# Variants of a minibinder against a GntR family regulator

The target is a GntR family transcriptional regulator from Actinomycetes.

Target sequence: MFDDTRPIFLQLADRVANDVLRGVYEEEQQVPSTNELAAYLRINPATAGKALNRLVDAGVLYKKRGIGMFVSTGAKALIADERQQAFVDRYVVPLIAEAGTLGLSTPDIVRLIEQKAKESAQ

Starting minibinder: DEEEEEELSPAVRKVLRKAKRFLRRFFRRNPGEDPKKALKKAFGKVKRMFNRARERSPDPEQVRRGKRIAFRFLVRMIRRYRERQAAQ

Predicted structure:
């Protein structure tokens, strides 16, 4: 469920954000409470609270006093933009650096990507 | 927040102020538009502002932080916008 390479609260925050991006939680839908998440996942309530508060601080969720937390309108767009940037940093930047080491030009990289994409599409 | 904004470089903070000013004006002047359509227009404009800033900045992390703050601000503005339409 959770691995030990990253703090649990970050992994939980990512999972909730994924559910928003995939539409498991719709915009303006109420999400489970801190206590409900802690019980379902068998984690410390403080850890679950930390994950949800991180999403509130990011604008993905918002609080209605006395009611709970809800998915913000615009949350899906915000998450998608962050994920696209993370994709660039995690995969594209290292790709370009390694290609430079190997003497591959940008057109070379594009050709390789196109070739491999055709092979994957079958 | 205000602490995150103070940690930004002067150049990025200026772009953030411009983005906030745009967003305040945009949502004030488009009262009848569908919230999702308004969101798409506003989101696109803010993205373009920060993309131009990134092209000129030696520190892309600063620009990314500023954009994140601007997007959080946009999310709050769209919520107020939806509430105003629902009250009409």
């Amino acid at each position: 469920m959770f691995d030990d390479t990253r703090p649990i609260f970050l992994q939980l925050a990512d999972r909730v954000a994924n559910d928003v991006l995939r539409g498991v939680y719709e915009e303006e839908q109420q999400v489970p409470s801190t206590n409900e998440l802690a019980a379902y996942l068998r984690i410390n309530p403080a850890t679950a609270g930390k994950a949800l508060n991180r999403l509130v601080d990011a604008g993905v969720l918002y609080k209605k006093r006395g009611i709970g937390m809800f998915v913000s309108t615009g949350a899906k767009a915000l998450i998608a933009d962050e994920r696209q940037q993370a994709f660039v940093d995690r995969y594209v930047v290292p790709l370009i650096a390694e290609a430079g080491t190997l003497g591959l030009s940008t057109p070379d990289i594009v050709r390789l990507i196109e070739q491999k994409a055709k092979e994957s599409a079958q | 927040d205000e602490e995150e904004e103070e940690e930004l470089s002067p150049a990025v903070r200026k772009v953030l102020r411009k983005a906030k000013r745009f967003l305040r004006r945009f949502f004030r002047r488009n009262p009848g538009e569908d919230p999702k359509k308004a969101l798409k227009k506003a989101f696109g404009k803010v993205k373009r502002m920060f993309n131009r800033a990134r092209e000129r900045s030696p520190d892309p992390e600063q620009v990314r932080r500023g954009k994140r703050i601007a997007f959080r601000f946009l999310v709050r503005m769209i919520r107020r916008y939806r509430e105003r339409q629902a009250a009409q």

All structures and binding outcomes here are computed predictions, not measurements.

## Helix 4 and the target's loops

Per the model, binding moves sharply downward from the starting design, the first reference, after R to K at positions 72 and 79 and R to L at 82. In the reference, binder R72 hydrogen-bonds to the backbone of target D57, R79 rests on target Y62, and R82 touches target T73 and forms a salt bridge with E28. Leucine cannot keep that bridge, but the variant has no reliable placement to inspect.

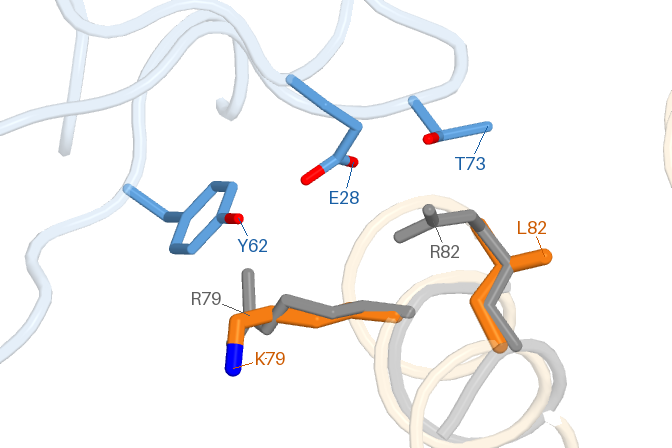
R82L and R79K laid onto the earlier pose, with old side chains gray, new ones orange and target E28, Y62 and T73 blue. Here and below, any dashes link polar atoms that lie close in one sampled model; the discussion ignores those that don't recur across predictions.

Applied to this binder, R to K at position 52, V to A at 75 and R to A at 84 are predicted to be detrimental, and the docking becomes uncertain. Neither arginine has a steady target contact, while binder V75 grazes target G59, S72, T73, G74 and L78. Alanine may underfill that spot.

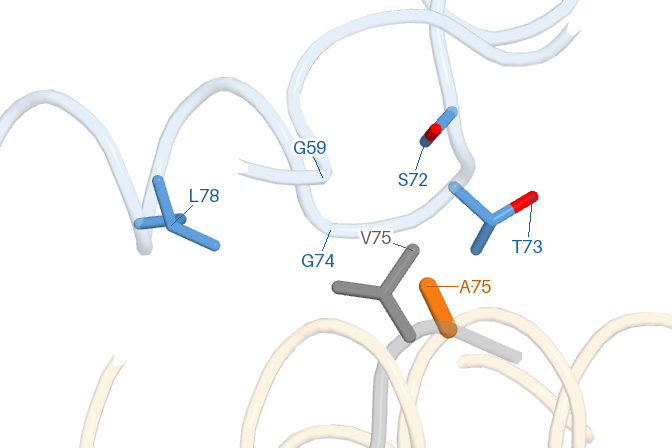
V75A beside target G59, S72, T73, G74 and L78.

## Helix 3 and the surface from G74 to D81

With L to Y at position 39 and R to K at 79, predicted binding is greatly diminished. Binder L39 lies against target G74, where tyrosine's hydroxyl might lack room or a partner. The model cannot settle on a complex, however, and the shorter lysine opposite target Y62 could equally be responsible.

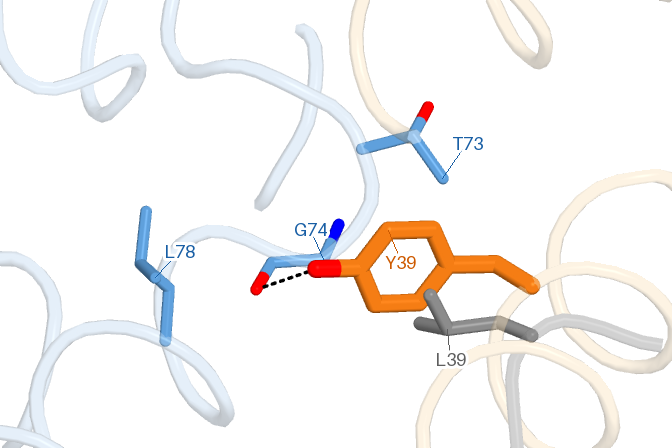
L39Y near target T73, G74 and L78.

Due to K to Q at position 36, K to L at 47 and F to W at 71, the modelled interaction is badly undermined, leaving no dependable arrangement. Binder K36 has no steady contact in the reference, K47 pairs with target D81, and F71 leans on target L78 and D81. Leucine removes the charge pair, and tryptophan may crowd the site.

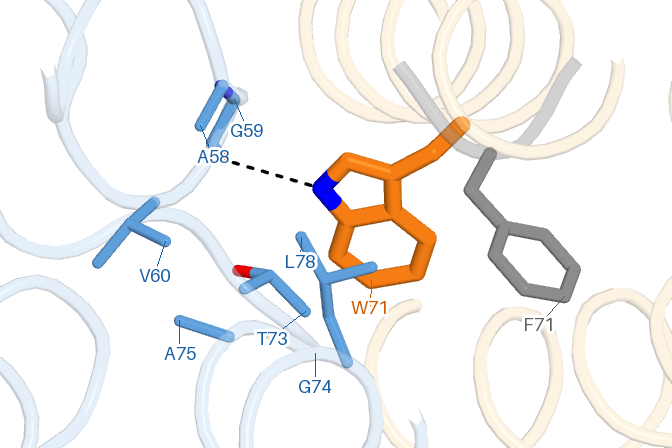
F71W among target A58, G59, V60, T73, G74, A75 and L78.

Given E to A at position 6, L to F at 39 and K to R at 45, predicted binding rises. Binder positions 6 and 45 make no steady contact before or after. Where L39 reached only target G74, F39 also covers A77 and L78. A broader nonpolar face against this uncharged patch is the likeliest explanation, though it is not tested alone. Binder F71 loses touch with target D81, and R82 with target T73. This variant becomes the reference, and all three changes carry forward.

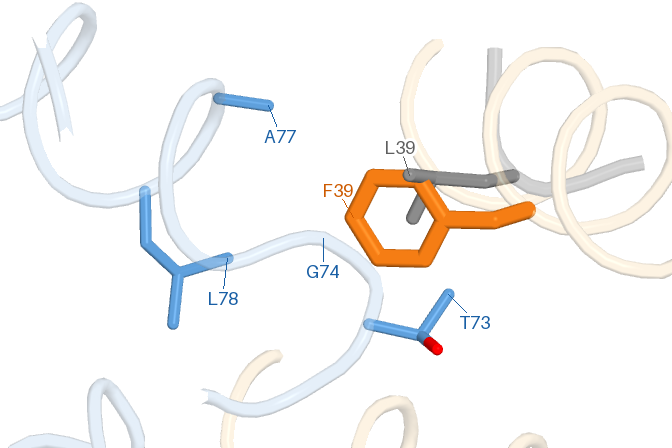
L39F with target T73, G74, A77 and L78.

Judged against the new reference, F to W at position 43 with R to S at 82 confers much weaker predicted binding and no trustworthy fit. Binder F43 sits against target A77, L78 and D81, where a larger ring may not fit. Serine also gives up the bridge from binder R82 to target E28.

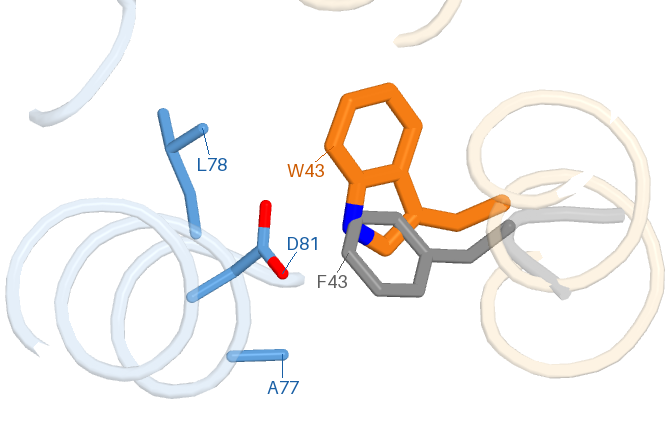
F43W facing target A77, L78 and D81.

## Along helix 4

After R to E at position 64, I to M at 78 and R to N at 79, the model puts binding far below the reference. Binder M78 and N79 still meet target T73 and Y62 respectively, and R82 gains a hydrogen bond to target T73. At binder position 64, however, the salt bridge with target D89 gives way to a glutamate close to target D81. Repulsion on this acidic helix plausibly contributes.

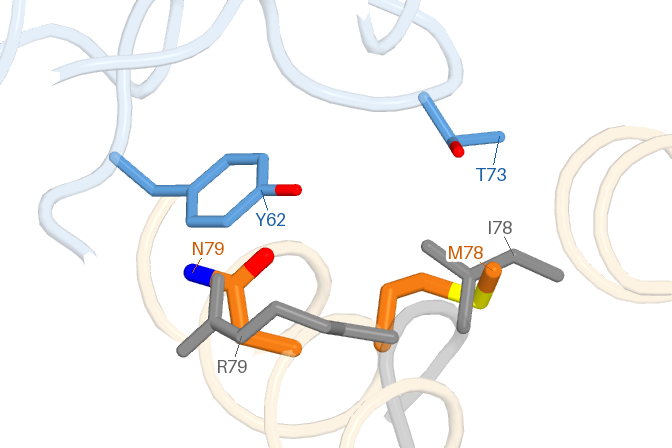
R79N and I78M with target Y62 and T73.

F to L at position 71, R to F at 72 and R to E at 79 are together predicted to be highly detrimental. Binder L71 leaves target L78 and only brushes D81, and binder F39 loses L78 too. F72 spreads over target D57, A58 and G59 but cannot donate arginine's hydrogen bond, while E79 stays on target Y62. The added ring contact apparently fails to offset these losses.

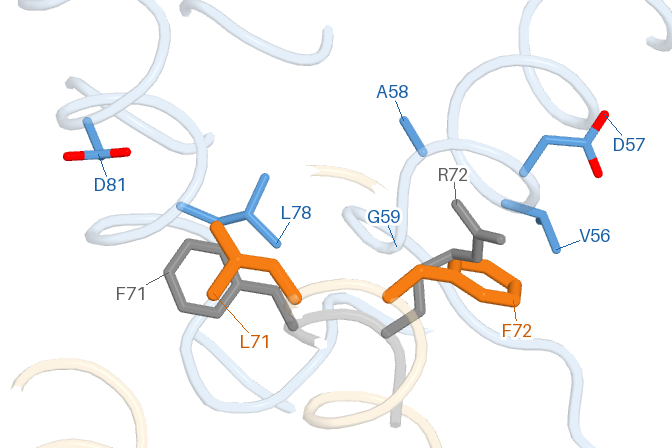
R72F and F71L near target V56, D57, A58, G59, L78 and D81.

In the variant with V to I at position 75 and R to I at 79, computed binding is much diminished and its geometry is unresolved. Binder V75 fits against target S72, perhaps with little room for another carbon. Isoleucine at 79 lacks both the reach and the charge of the arginine lying on target Y62.

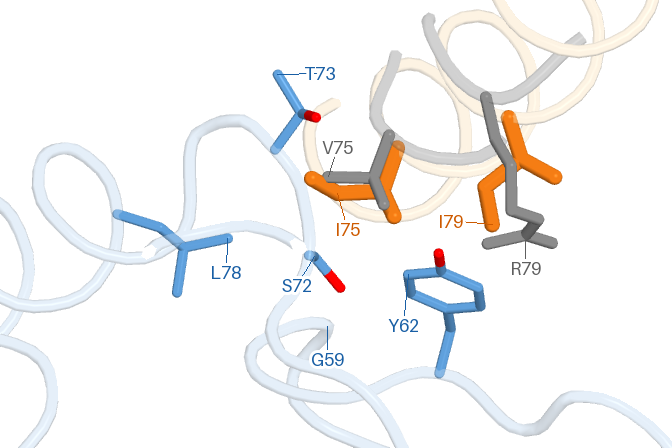
V75I and R79I beside target G59, Y62, S72, T73 and L78.

## Positions 39 and 43 and the neighboring basic residues

Owing to F to M at position 39 and R to D at 82, the predicted interaction is severely undermined. Flexible methionine replaces the flat ring covering target G74, A77 and L78, and aspartate puts an acid where the binder paired with target E28. Either could explain why no clear complex emerges.

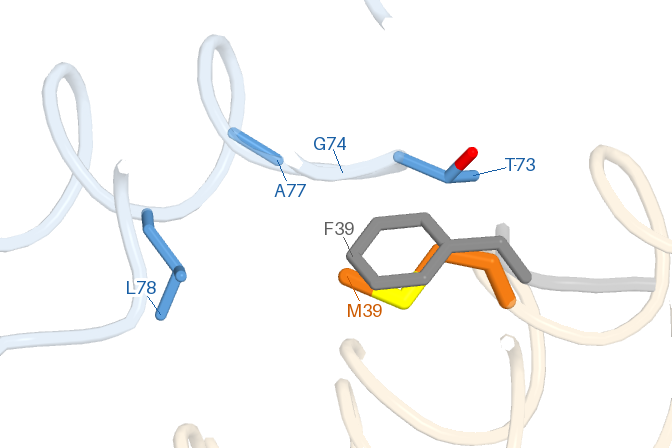
F39M near target T73, G74, A77 and L78.

Predicted binding drops steeply given F to I at position 43, R to V at 68 and R to Y at 79, and the binder's placement is uncertain. Binder R68 has no steady partner in the reference, so suspicion falls more on losing the ring against target A77, L78 and D81, or the arginine on target Y62.

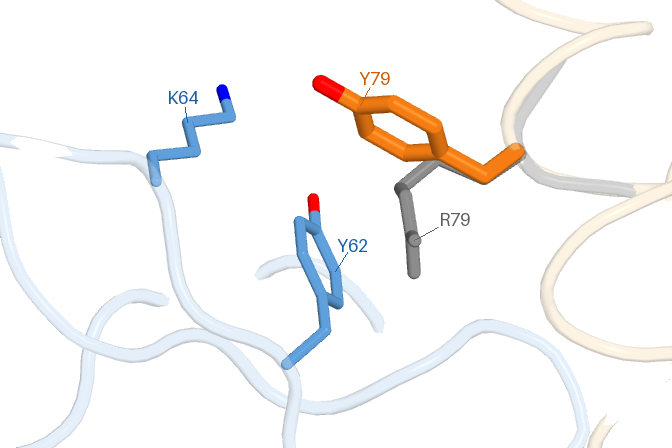
R79Y laid onto the earlier pose, with target Y62 and K64.

Compared with the reference, F to Y at position 39 with F to L at 43 confers far poorer modelled binding, without a credible docking. Both binder phenylalanines touch target A77 and L78. Adding a hydroxyl to one and shrinking the other may spoil their shared nonpolar surface.

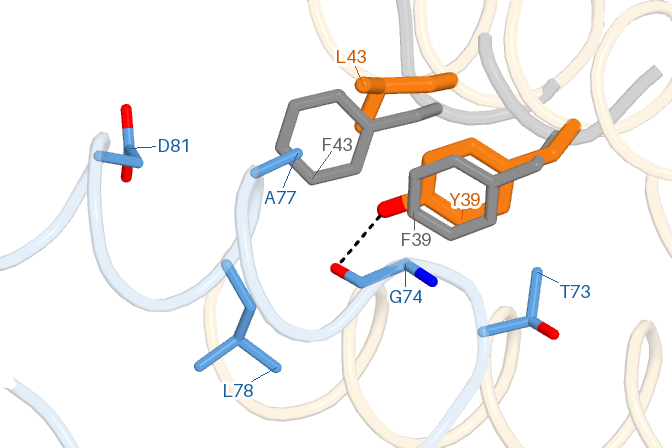
F39Y and F43L opposite target T73, G74, A77, L78 and D81.

Per the model, binding moves far downward after F to Y at position 39 and K to Y at 67. Binder K67 forms a salt bridge with target D81, which tyrosine cannot replace. As in the earlier Y39 variants, no firm placement results, suggesting that the hydroxyl is poorly tolerated, although it always comes with another change.

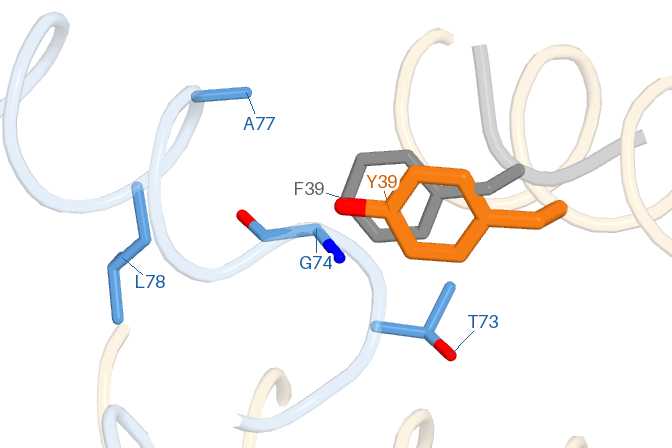
F39Y alongside target T73, G74, A77 and L78.

Applied together, F to I at position 43, R to Q at 68 and R to Y at 72 are predicted to harm binding greatly. Binder position 68 has no steady contact to lose, but the ring on target A77, L78 and D81 goes, as does the arginine bonded to target D57. The model is too unsure of the complex to show new contacts.

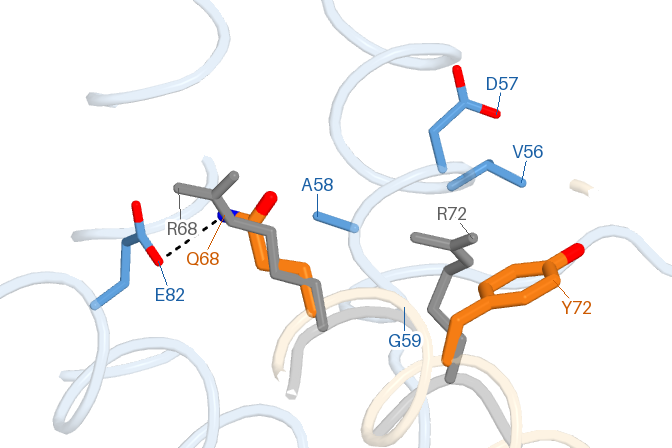
R72Y and R68Q near target V56, D57, A58, G59 and E82.

## The charged flanks and the region around L78

With K to M at position 47 and R to K at 64 and 79, expected binding is strongly diminished, and the binder docks differently. Its salt bridges from position 47 to target D81 and from 64 to target D89 disappear. M47 now meets target Q30, binder K64 skims target G66, and K79 has no steady partner. Keeping the charge at 64 and 79 is not enough to hold the original arrangement here.

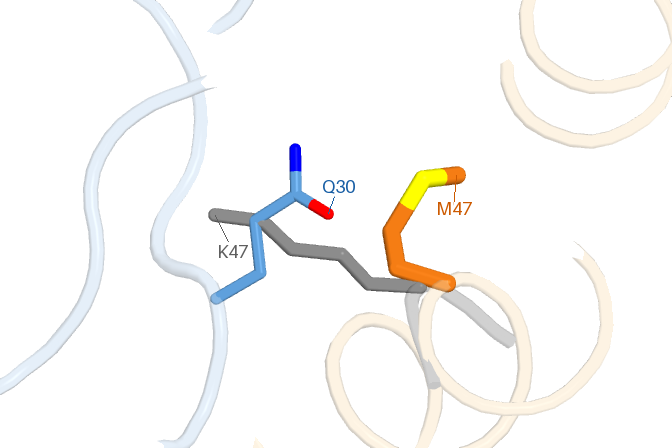
K47M and target Q30, with the old binder laid onto the new pose.

Due to R to F at position 68 and R to H at 82, the computed interaction is heavily undermined. Binder F68 finds a new contact with target A58, R64 gains a bridge to target E82, and F71 regains target D81. But H82 loses the bridge to target E28, and binder F39 and F43 both come off target L78. Those losses seem to outweigh the gains.

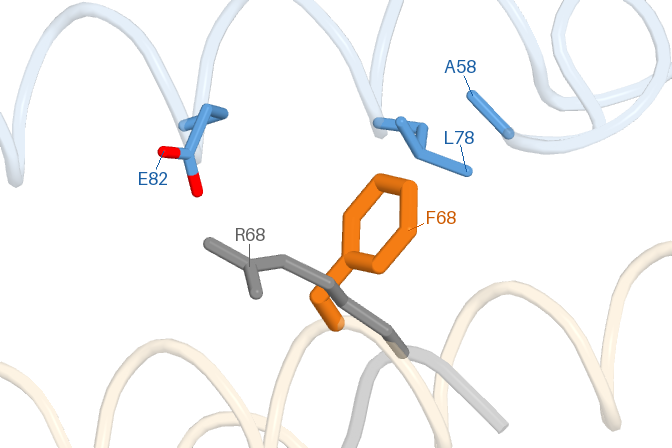
R68F with target A58, L78 and E82.

Given F to N at position 71 and I to V at 78, predicted binding rises sharply. The smaller side chains keep the same partners, binder N71 on target L78 and V78 on target T73. Binder K36 gains contact with target E27, while K47 loses its salt bridge with target D81. Less bulk might let the helices seat better, but L71 was also smaller and its variant fared badly. The contacts do not explain the gain or assign it to either change. Both are kept.

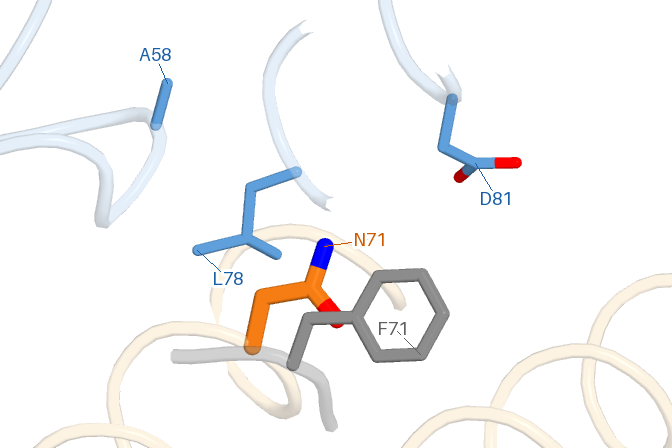
F71N beside target A58, L78 and D81.

## The interface as a whole

That variant is the best overall, predicted to bind far better than the starting design and with a confidently modelled interface. It carries A6, F39, R45, N71 and V78.

Final minibinder: DEEEEAELSPAVRKVLRKAKRFLRRFFRRNPGEDPKKAFKKAFGRVKRMFNRARERSPDPEQVRRGKRIANRFLVRMVRRYRERQAAQ

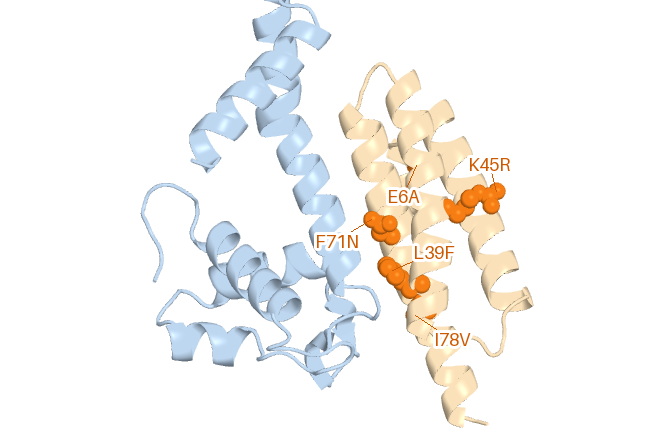
The final complex, with the target pale blue, the binder pale orange and side chains that differ from the start as orange spheres.

The predictions favor phenylalanines at binder positions 39 and 43, covering the target's surface around G74, A77 and L78. Beside them, they favor compact residues on helix 4: N71 against target L78, V75 against target G59 and S72, and V78 against target T73.

Around this center, the favored side chains are long and basic. Binder K36 pairs with target E27, R82 with target E28, K67 with target D81, and R54 and R64 with target D89. Binder R68 reaches target E82, despite lying near the like charge of the target's own R54. Binder R72 bonds to the backbone of target D57, and R79 lies on target Y62. The bridge from binder K47 appears dispensable, since the best design lacks it.

The predictions argue against tyrosine or methionine at binder position 39, tryptophan at 71, acids at 64 or 82, and replacing F43, R72, V75, R79 or R82, even with lysine at 72 or 79. Every variant combines several changes, so these preferences remain inferences about the individual positions.